Designing a nanobody against a bacterial periplasmic heavy metal sensor

Target, the periplasmic heavy metal sensor: MGEELKKDRAESKRHMDNLKAELAKDSPDRVRIHEAINKMEAINTLIHLRRIDSLLDLRQLLTPKQREKFKRLGEKREHAMKKEGKKPRR

Starting nanobody, numbered sequentially along the chain: QVQLQESGGGLVQPGGSLRLSCAASGSVSSILYMGWYRQPPGKQREWVATIFFDGRIRYADSVKGRFAISRDNAKNTVYLQMNDLKPEDTAVYYCNAYTRSSSSWGQGTQVTVSS

Folding the sequences together gives this model.
């Protein structure tokens, strides 16, 4: 759930911090730099895939009618919010 | 844990080809990427290529167009096809793998490009 995403984001941040620390050295190790970049890229891909899988799992719980009904409810909420700022015409 | 076994190095003339192999064993289902580095004589180890678990591939500029990394998931093996080899490609080539819990490295295999 949300805890997995927090763990993944913390891991990606750890590799970013390692990259920054290595770049700050007088003689940075290019192997460590490329490893940090590869690790960050791999973790970021996992984050994206987990978010997509979660959306697909949610959609599997809904029938086609339910998906359309929730889409229409979201559109109604969005239109109601915009009418709060609209000046009257005619 | 992941163990890596490299093979395929050797002596080749300029313009020639070699194919390196890296077989992975152990906790192979947790591998997020595998790749190749190389260490030329008297120089620091440098990145060559990476293949990610989702199939994306990245190459160092110096080998792009001449080297091709690929993977055989059934054998848990990554290959580096090296074409149009040049003397500056002479190096010890190292395979690596990353599983989030650890990075693993192979023993290295020597590639020598000389006339």
């Amino acid at each position: 759930m949300g805890e997995e995403l927090k763990k993944d984001r913390a891991e990606s941040k750890r590799h970013m911090d390692n990259l920054k620390a290595e770049l700050a050295k007088d003689s940075p190790d290019r192997v460590r730099i490329h490893e940090a970049i590869n690790k960050m890229e791999a973790i970021n891909t996992l984050i994206h895939l987990r978010r997509i899988d979660s959306l697909l799992d949610l959609r599997q719980l809904l029938t086609p009618k339910q998906r359309e009904k929730f889409k229409r409810l979201g559109e109604k909420r969005e239109h109601a919010m915009k009418k709060e700022g609209k000046k009257p015409r005619r | 844990q992941v163990q890596l076994q490299e093979s395929g190095g050797g002596l080749v003339q300029p313009g020639g080809s070699l194919r390196l192999s890296c077989a992975a064993s152990g906790s192979v289902s947790s591998i997020l990427y595998m790749g190749w580095y190389r260490q030329p004589p008297g120089k620091q180890r440098e990145w060559v290529a990476t293949i990610f678990f989702d199939g994306r591939i990245r190459y160092a500029d110096s080998v792009k167009g001449r080297f091709a990394i690929s993977r055989d998931n059934a054998k848990n093996t990554v290959y580096l096809q090296m074409n149009d080899l040049k003397p500056e490609d002479t190096a010890v080539y190292y395979c690596n793998a990353y599983t989030r819990s650890s990075s693993s490295w192979g023993q290295g295999t020597q590639v020598t490009v000389s006339s």

Every gain, loss or lack of change described here is a computational estimate, and the structures were likewise computed rather than measured.

1. The first step was L32F+R100Y. In the nanobody, L32 of CDR1 rested on target A42 and L46, while R100 of CDR3 formed salt bridges with target D8 and E11 and touched I43 and L46. The variant was predicted to bind far more weakly than the starting design, which remained the parent, the design on which the next replacements were made. No reliable binding geometry emerged. Losing the salt bridges and adding bulky rings could each have contributed.

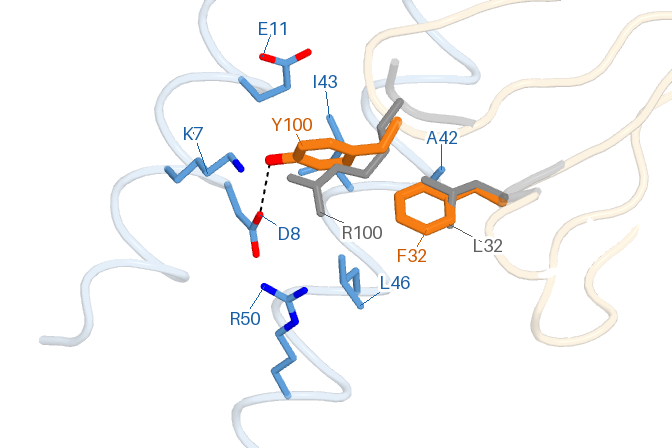
L32F+R100Y near target D8, E11, A42 and L46, with old side chains in gray, new ones in orange and target residues in blue. Only one of the repeated predictions is pictured each time, with dashes for its possible hydrogen bonds; the discussion ignores those that don't recur across predictions.

2. L32Q+Y33R changed neighboring CDR1 residues: L32, which lay against target A42 and L46, and Y33, which covered target N38, K39 and A42. Computed binding went down sharply, and the variant could not be placed with confidence. Glutamine may have been too polar for this patch, or arginine may have been repelled by target K39.

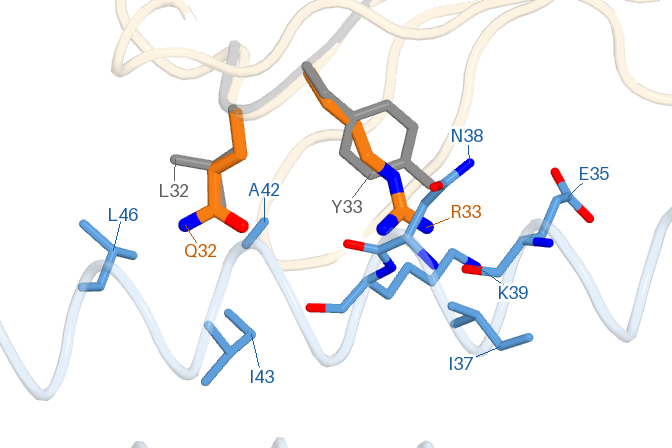
L32Q+Y33R laid onto the parent's pose, beside target N38, K39, A42 and L46.

3. F52L replaced a CDR2 ring that lay across target N38, E41 and A42. This replacement was computed to be unfavorable. The new contacts were uncertain, but since leucine is also hydrophobic, the result suggested that the size or flat face of phenylalanine mattered.

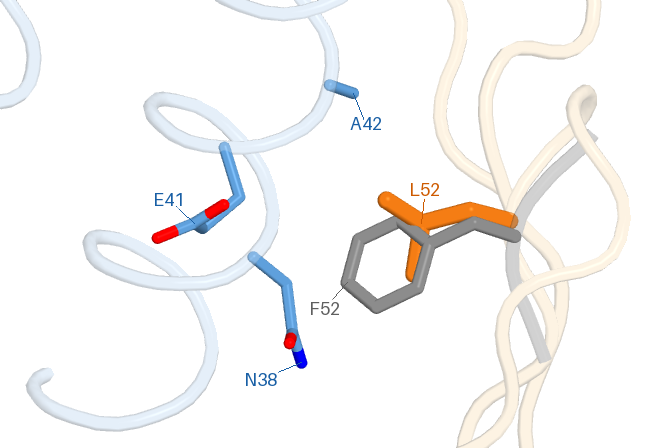
F52L with target N38, E41 and A42.

4. F52H+R100G altered the same ring over target N38, E41 and A42, along with the arginine paired with target D8 and E11. The pair was predicted to diminish binding. There was no dependable model of the complex. Histidine is smaller and more polar than phenylalanine, and glycine removes a side chain while loosening the backbone, so either could have been responsible.

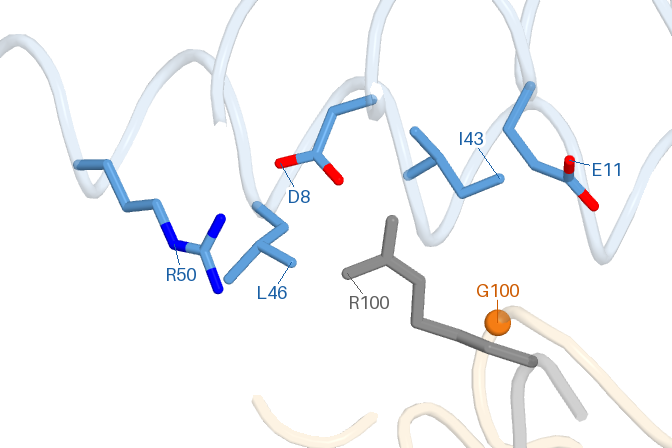
R100G with target D8, E11, I43, L46 and R50.

5. R100L changed only the arginine that bridged to target D8 and E11, touched I43 and L46, and sat near the like-charged R50. The variant was predicted to bind worse. Leucine kept just the contact with target I43, and nanobody Y98 lost its hydrogen bond to target E11. The salt bridges were apparently worth more than any relief from repulsion by target R50.

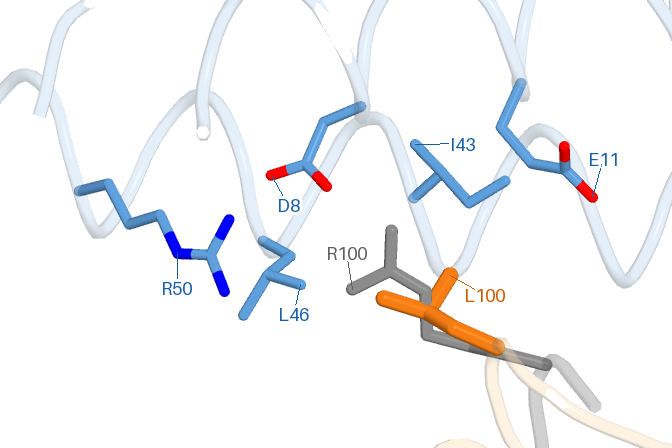
R100L among target D8, E11, I43, L46 and R50.

6. L32V+T50I replaced the leucine on target A42 and L46 and a CDR2 threonine that was hydrogen-bonded to target N38. Computed binding fell steeply, leaving no trustworthy pose. Valine has a shorter reach than leucine, and isoleucine keeps threonine's branching but lacks its hydroxyl. Either change might have loosened the fit.

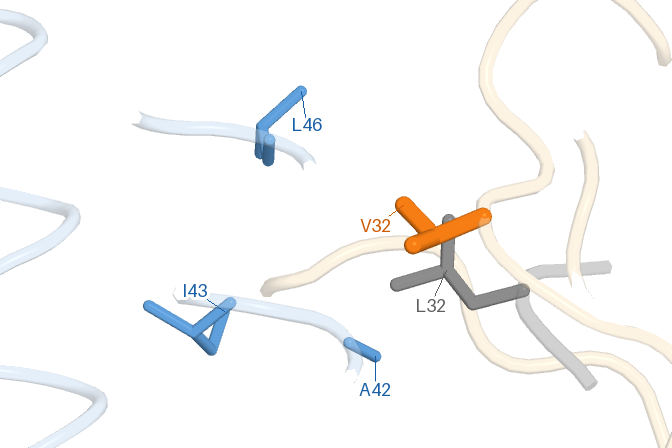
L32V beside target A42, I43 and L46.

7. T50L acted alone on the threonine that touched and hydrogen-bonded to target N38. The result was predicted to bind more weakly. Leucine still touched N38, but without the hydrogen bond. Elsewhere, nanobody Y98 gained contact with target I43, framework Y37 and R45 lost contact with target V31, and nanobody R100 lost its salt bridge to target E11. A small polar residue at position 50 probably helped the whole interface seat.

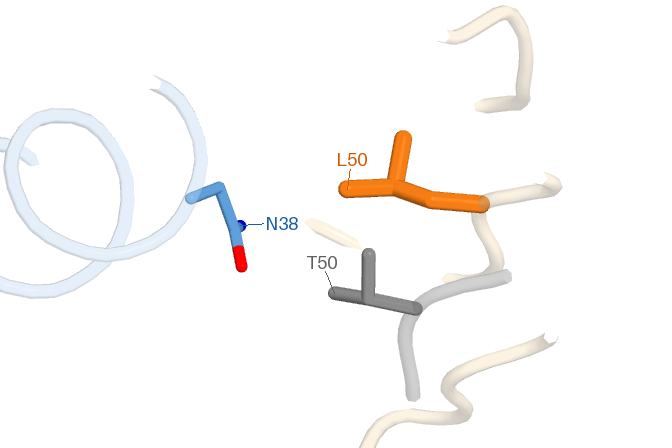
T50L next to target N38.

8. R58D+S103R involved a CDR2 arginine that only grazed target I37, N38 and E41, and a CDR3 serine hydrogen-bonded to target K39. The combination was computed to be highly unfavorable. Although the binding geometry was unresolved, charge offered a plausible reason: in the parent's pose, aspartate would approach target E41 and arginine would approach target K39.

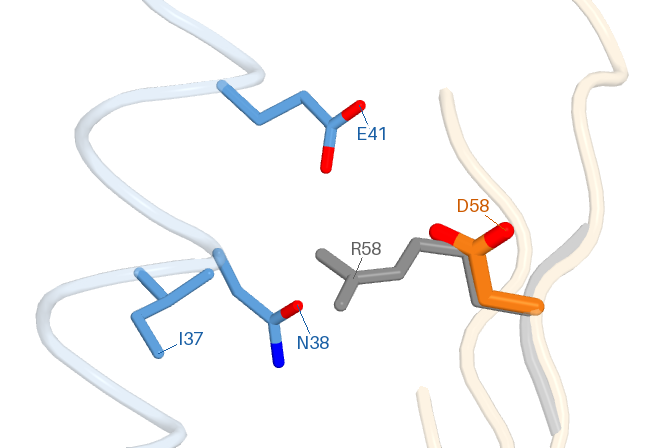
R58D laid onto the parent's pose, near target I37, N38 and E41.

9. Y98D replaced a CDR3 tyrosine that hydrogen-bonded to target E11 and H15 and leaned on K39. Computed binding was essentially unchanged, and the parent was retained. Aspartate still touched target K39 but lay near the like-charged E35. The backbone of nanobody T99 gained a hydrogen bond to target K39 as S103 lost its own, while nanobody L32 and T50 lost packing against target L46 and N38, respectively. The tyrosine's hydrogen bonds thus seemed dispensable, or at least readily offset.

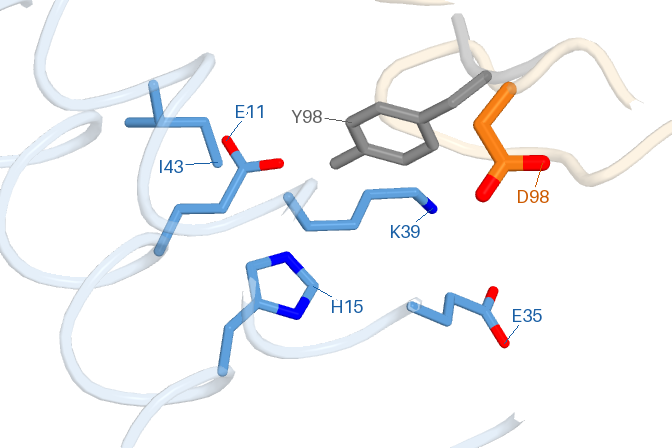
Y98D with target E11, H15, E35, K39 and I43.

10. F52Q put an amide in place of the ring on target N38, E41 and A42. Computed binding went down, and the new side chain could not be reliably located. Together with F52L, this suggested that neither an aliphatic nor a polar side chain readily reproduced the packing of phenylalanine.

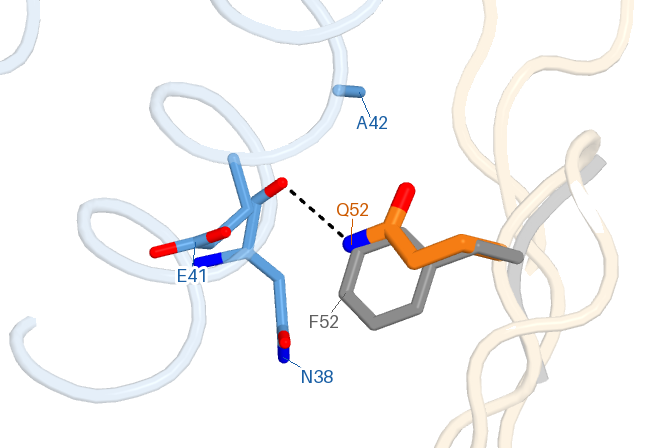
F52Q beside target N38, E41 and A42.

11. Y33T+R100L replaced the tyrosine over target N38, K39 and A42 and the arginine paired with target D8 and E11. This variant was predicted to bind much worse and had no well-defined pose. R100L alone had cost less in step 5, so shrinking nanobody Y33 probably added a penalty by removing its broad packing surface.

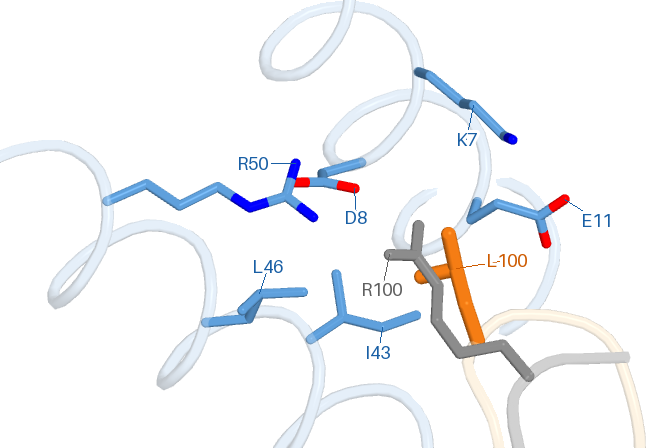
R100L near target K7, D8, E11, I43 and L46.

12. L32M+D54S changed the leucine on target A42 and L46 and a CDR2 aspartate that rested against target T45. The variant was predicted to bind more tightly and became the parent. Methionine kept leucine's contacts, serine only brushed T45, and nanobody F53 gained contact with target A42. Hydrogen bonds from nanobody R56 to target T45 and from nanobody S103 to target K39 were lost. A flexible methionine or a smaller neighbor may have let F53 settle, but neither replacement could be credited alone.

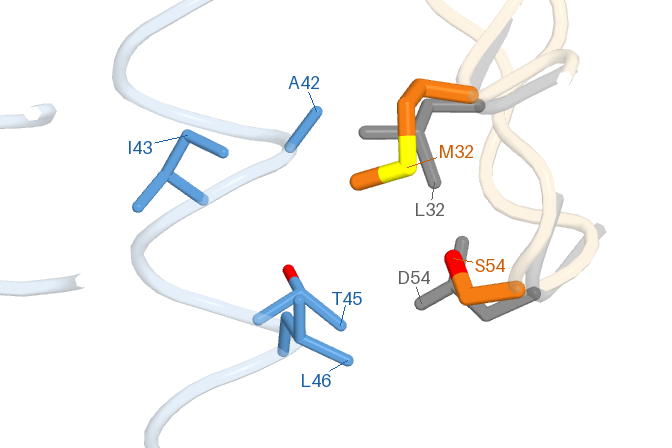
L32M+D54S with target A42, I43, T45 and L46.

13. T50L+F53S replaced the threonine bonded to target N38 and the CDR2 phenylalanine spanning target A42, T45, L46 and L49. Computed binding dropped far below that of the new parent, with no credible arrangement of the complex. T50L had been less damaging alone, although in the earlier parent, so uncovering this largely hydrophobic patch likely added to the loss.

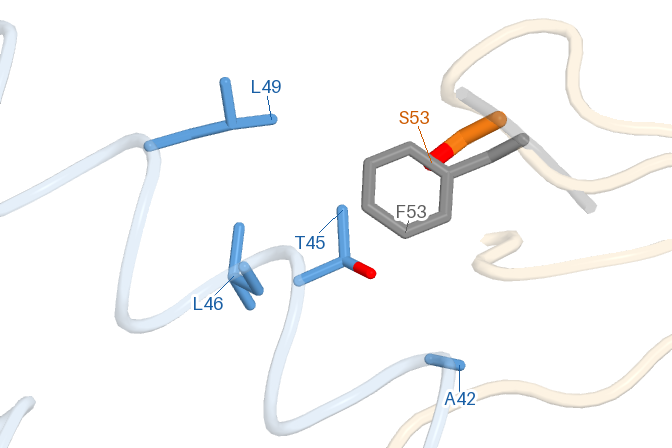
F53S facing target A42, T45, L46 and L49.

14. M32L+Y98K restored leucine where methionine touched target A42 and L46, and replaced the tyrosine that contacted target E11, H15 and K39. The pair was predicted to diminish binding greatly. Its contacts could not be established. Since aspartate had been tolerated at position 98, repulsion between lysine and target K39 was a reasonable suspect, though the reversal at position 32 may also have mattered.

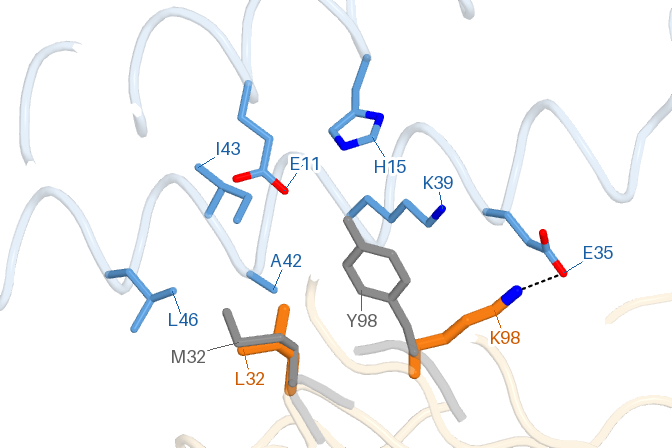
M32L+Y98K near target E11, H15, K39, A42 and L46.

15. R56K+S103I changed a CDR2 arginine salt-bridged to target E41 and a serine that now made only glancing contact with target E35 and K39. Computed binding went up, and both replacements were carried forward. Lysine preserved the salt bridge, while isoleucine lay against E35 and K39. Nanobody Y33 and Y37 gained hydrogen bonds to target E35, with Y33 also packing against it, and nanobody R58 lost a hydrogen bond to target N38. Fuller engagement of E35 may explain the gain, though the replacements were not tested separately.

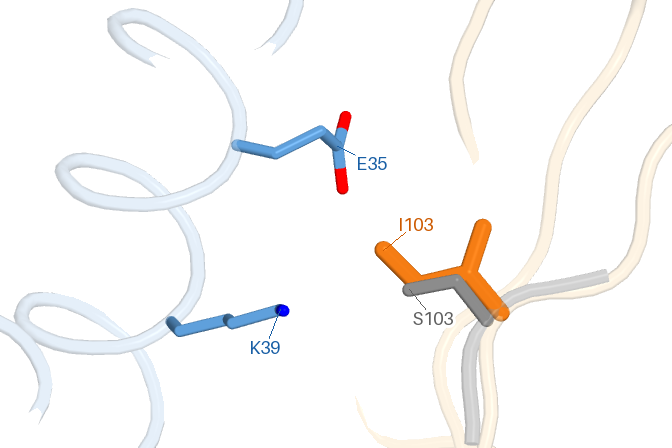
S103I beside target E35 and K39.

16. T50E+R100N replaced the threonine bonded to target N38 and the arginine that bridged to target D8 and E11 and touched I43. The variant was predicted to bind far more weakly, and its placement was uncertain. Glutamate may have been too large or too charged for the threonine's site, and asparagine could not supply the positive charge needed for salt bridges.

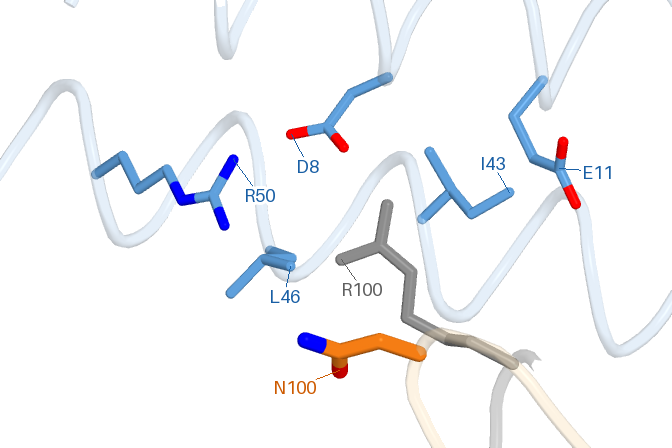
R100N with target D8, E11, I43, L46 and R50.

17. Y98W enlarged the aromatic residue that hydrogen-bonded to target E11 and H15 and rested on K39. This replacement was predicted to boost binding and was kept in the parent. Tryptophan gave up those hydrogen bonds and lay across target K39 and I43. Nanobody Y33 lost contact with target A42, as did nanobody I103 with target K39. Broader nonpolar packing probably outweighed these losses, consistent with step 9, where the hydrogen bonds had seemed expendable.

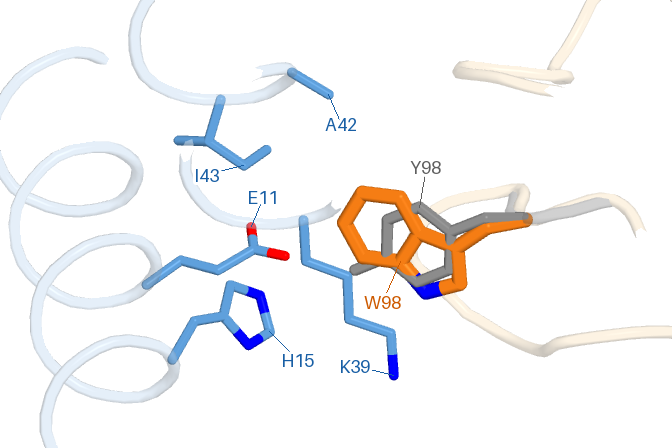
Y98W among target E11, H15, K39, A42 and I43.

18. Y33R replaced the tyrosine that now hydrogen-bonded to target E35 and lay over E35, N38 and K39. It was computed to be strongly unfavorable, and no convincing pose was found. Although arginine could in principle pair with target E35, it would also sit near K39. Threonine had fared badly here too, within a double replacement, so loss of the ring was a plausible common cause.

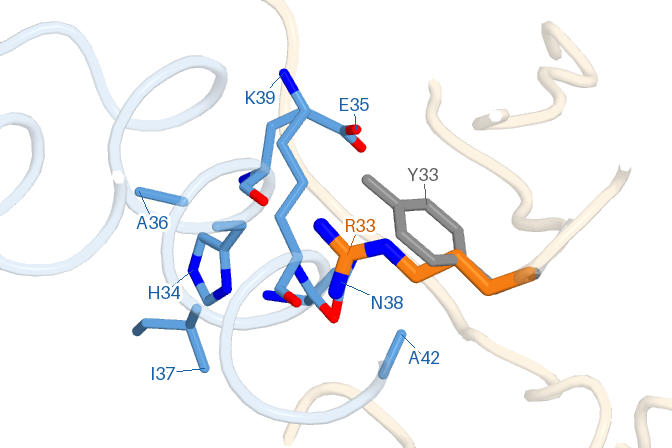
Y33R laid onto the parent's pose, near target E35, N38, K39 and A42.

19. R58Y replaced an arginine that, in this parent, formed a salt bridge with target E41. The variant was predicted to bind much worse and was not kept. Its contacts could not be assigned, but loss of the charge pair was a likely reason. That fitted step 8, whose replacements had also removed this positive charge.

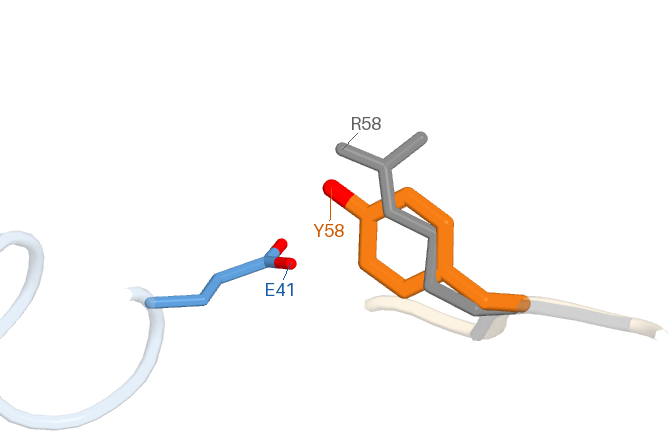
R58Y laid onto the parent's pose, beside target E41.

The best design overall came from step 17 and carried L32M+D54S+R56K+Y98W+S103I. It was predicted to bind far more tightly than the starting nanobody, with moderate confidence in its modelled interface.

Final nanobody: QVQLQESGGGLVQPGGSLRLSCAASGSVSSIMYMGWYRQPPGKQREWVATIFFSGKIRYADSVKGRFAISRDNAKNTVYLQMNDLKPEDTAVYYCNAWTRSSISWGQGTQVTVSS

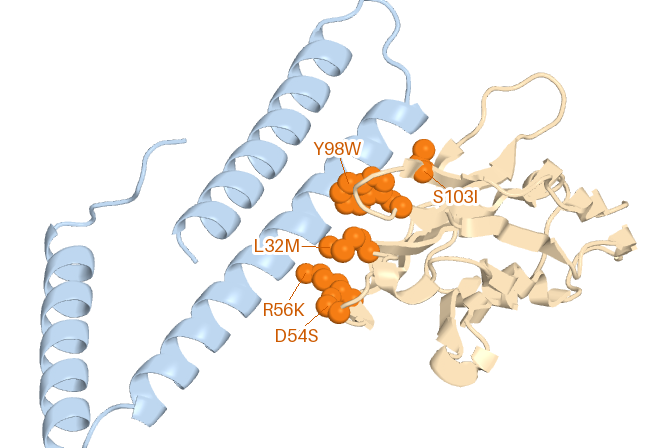
The whole final complex, with the target in pale blue, the nanobody in pale orange and the side chains that differ from the start as orange spheres.

The predictions favored a binder that laid aromatic side chains along the target's helical surface. Nanobody Y33 covered target E35, N38 and K39; F52 covered target N38, E41 and A42; F53 covered target A42, T45, L46 and L49; and W98 covered target K39 and I43. Methionine at nanobody position 32, serine at 54 and isoleucine at 103 belonged to favorable pairs, but their individual effects were not established. Framework Y37, R45 and W105 met target V31, and framework W47 met target H34, although none of these was varied.

Around this packing, the predictions favored matched polar groups: a small hydroxyl-bearing residue at nanobody position 50 for target N38, hydrogen-bond donors at 33, 37 and 96 for target E35, positive charges at 56 and 58 for target E41, and arginine at 100 for target D8 and E11. They argued against removing the rings at nanobody positions 33, 52 and probably 53, enlarging position 50, or giving up the positive charge at 58 or 100. Every variant that introduced a positive side chain near target K39 was also predicted to bind far worse.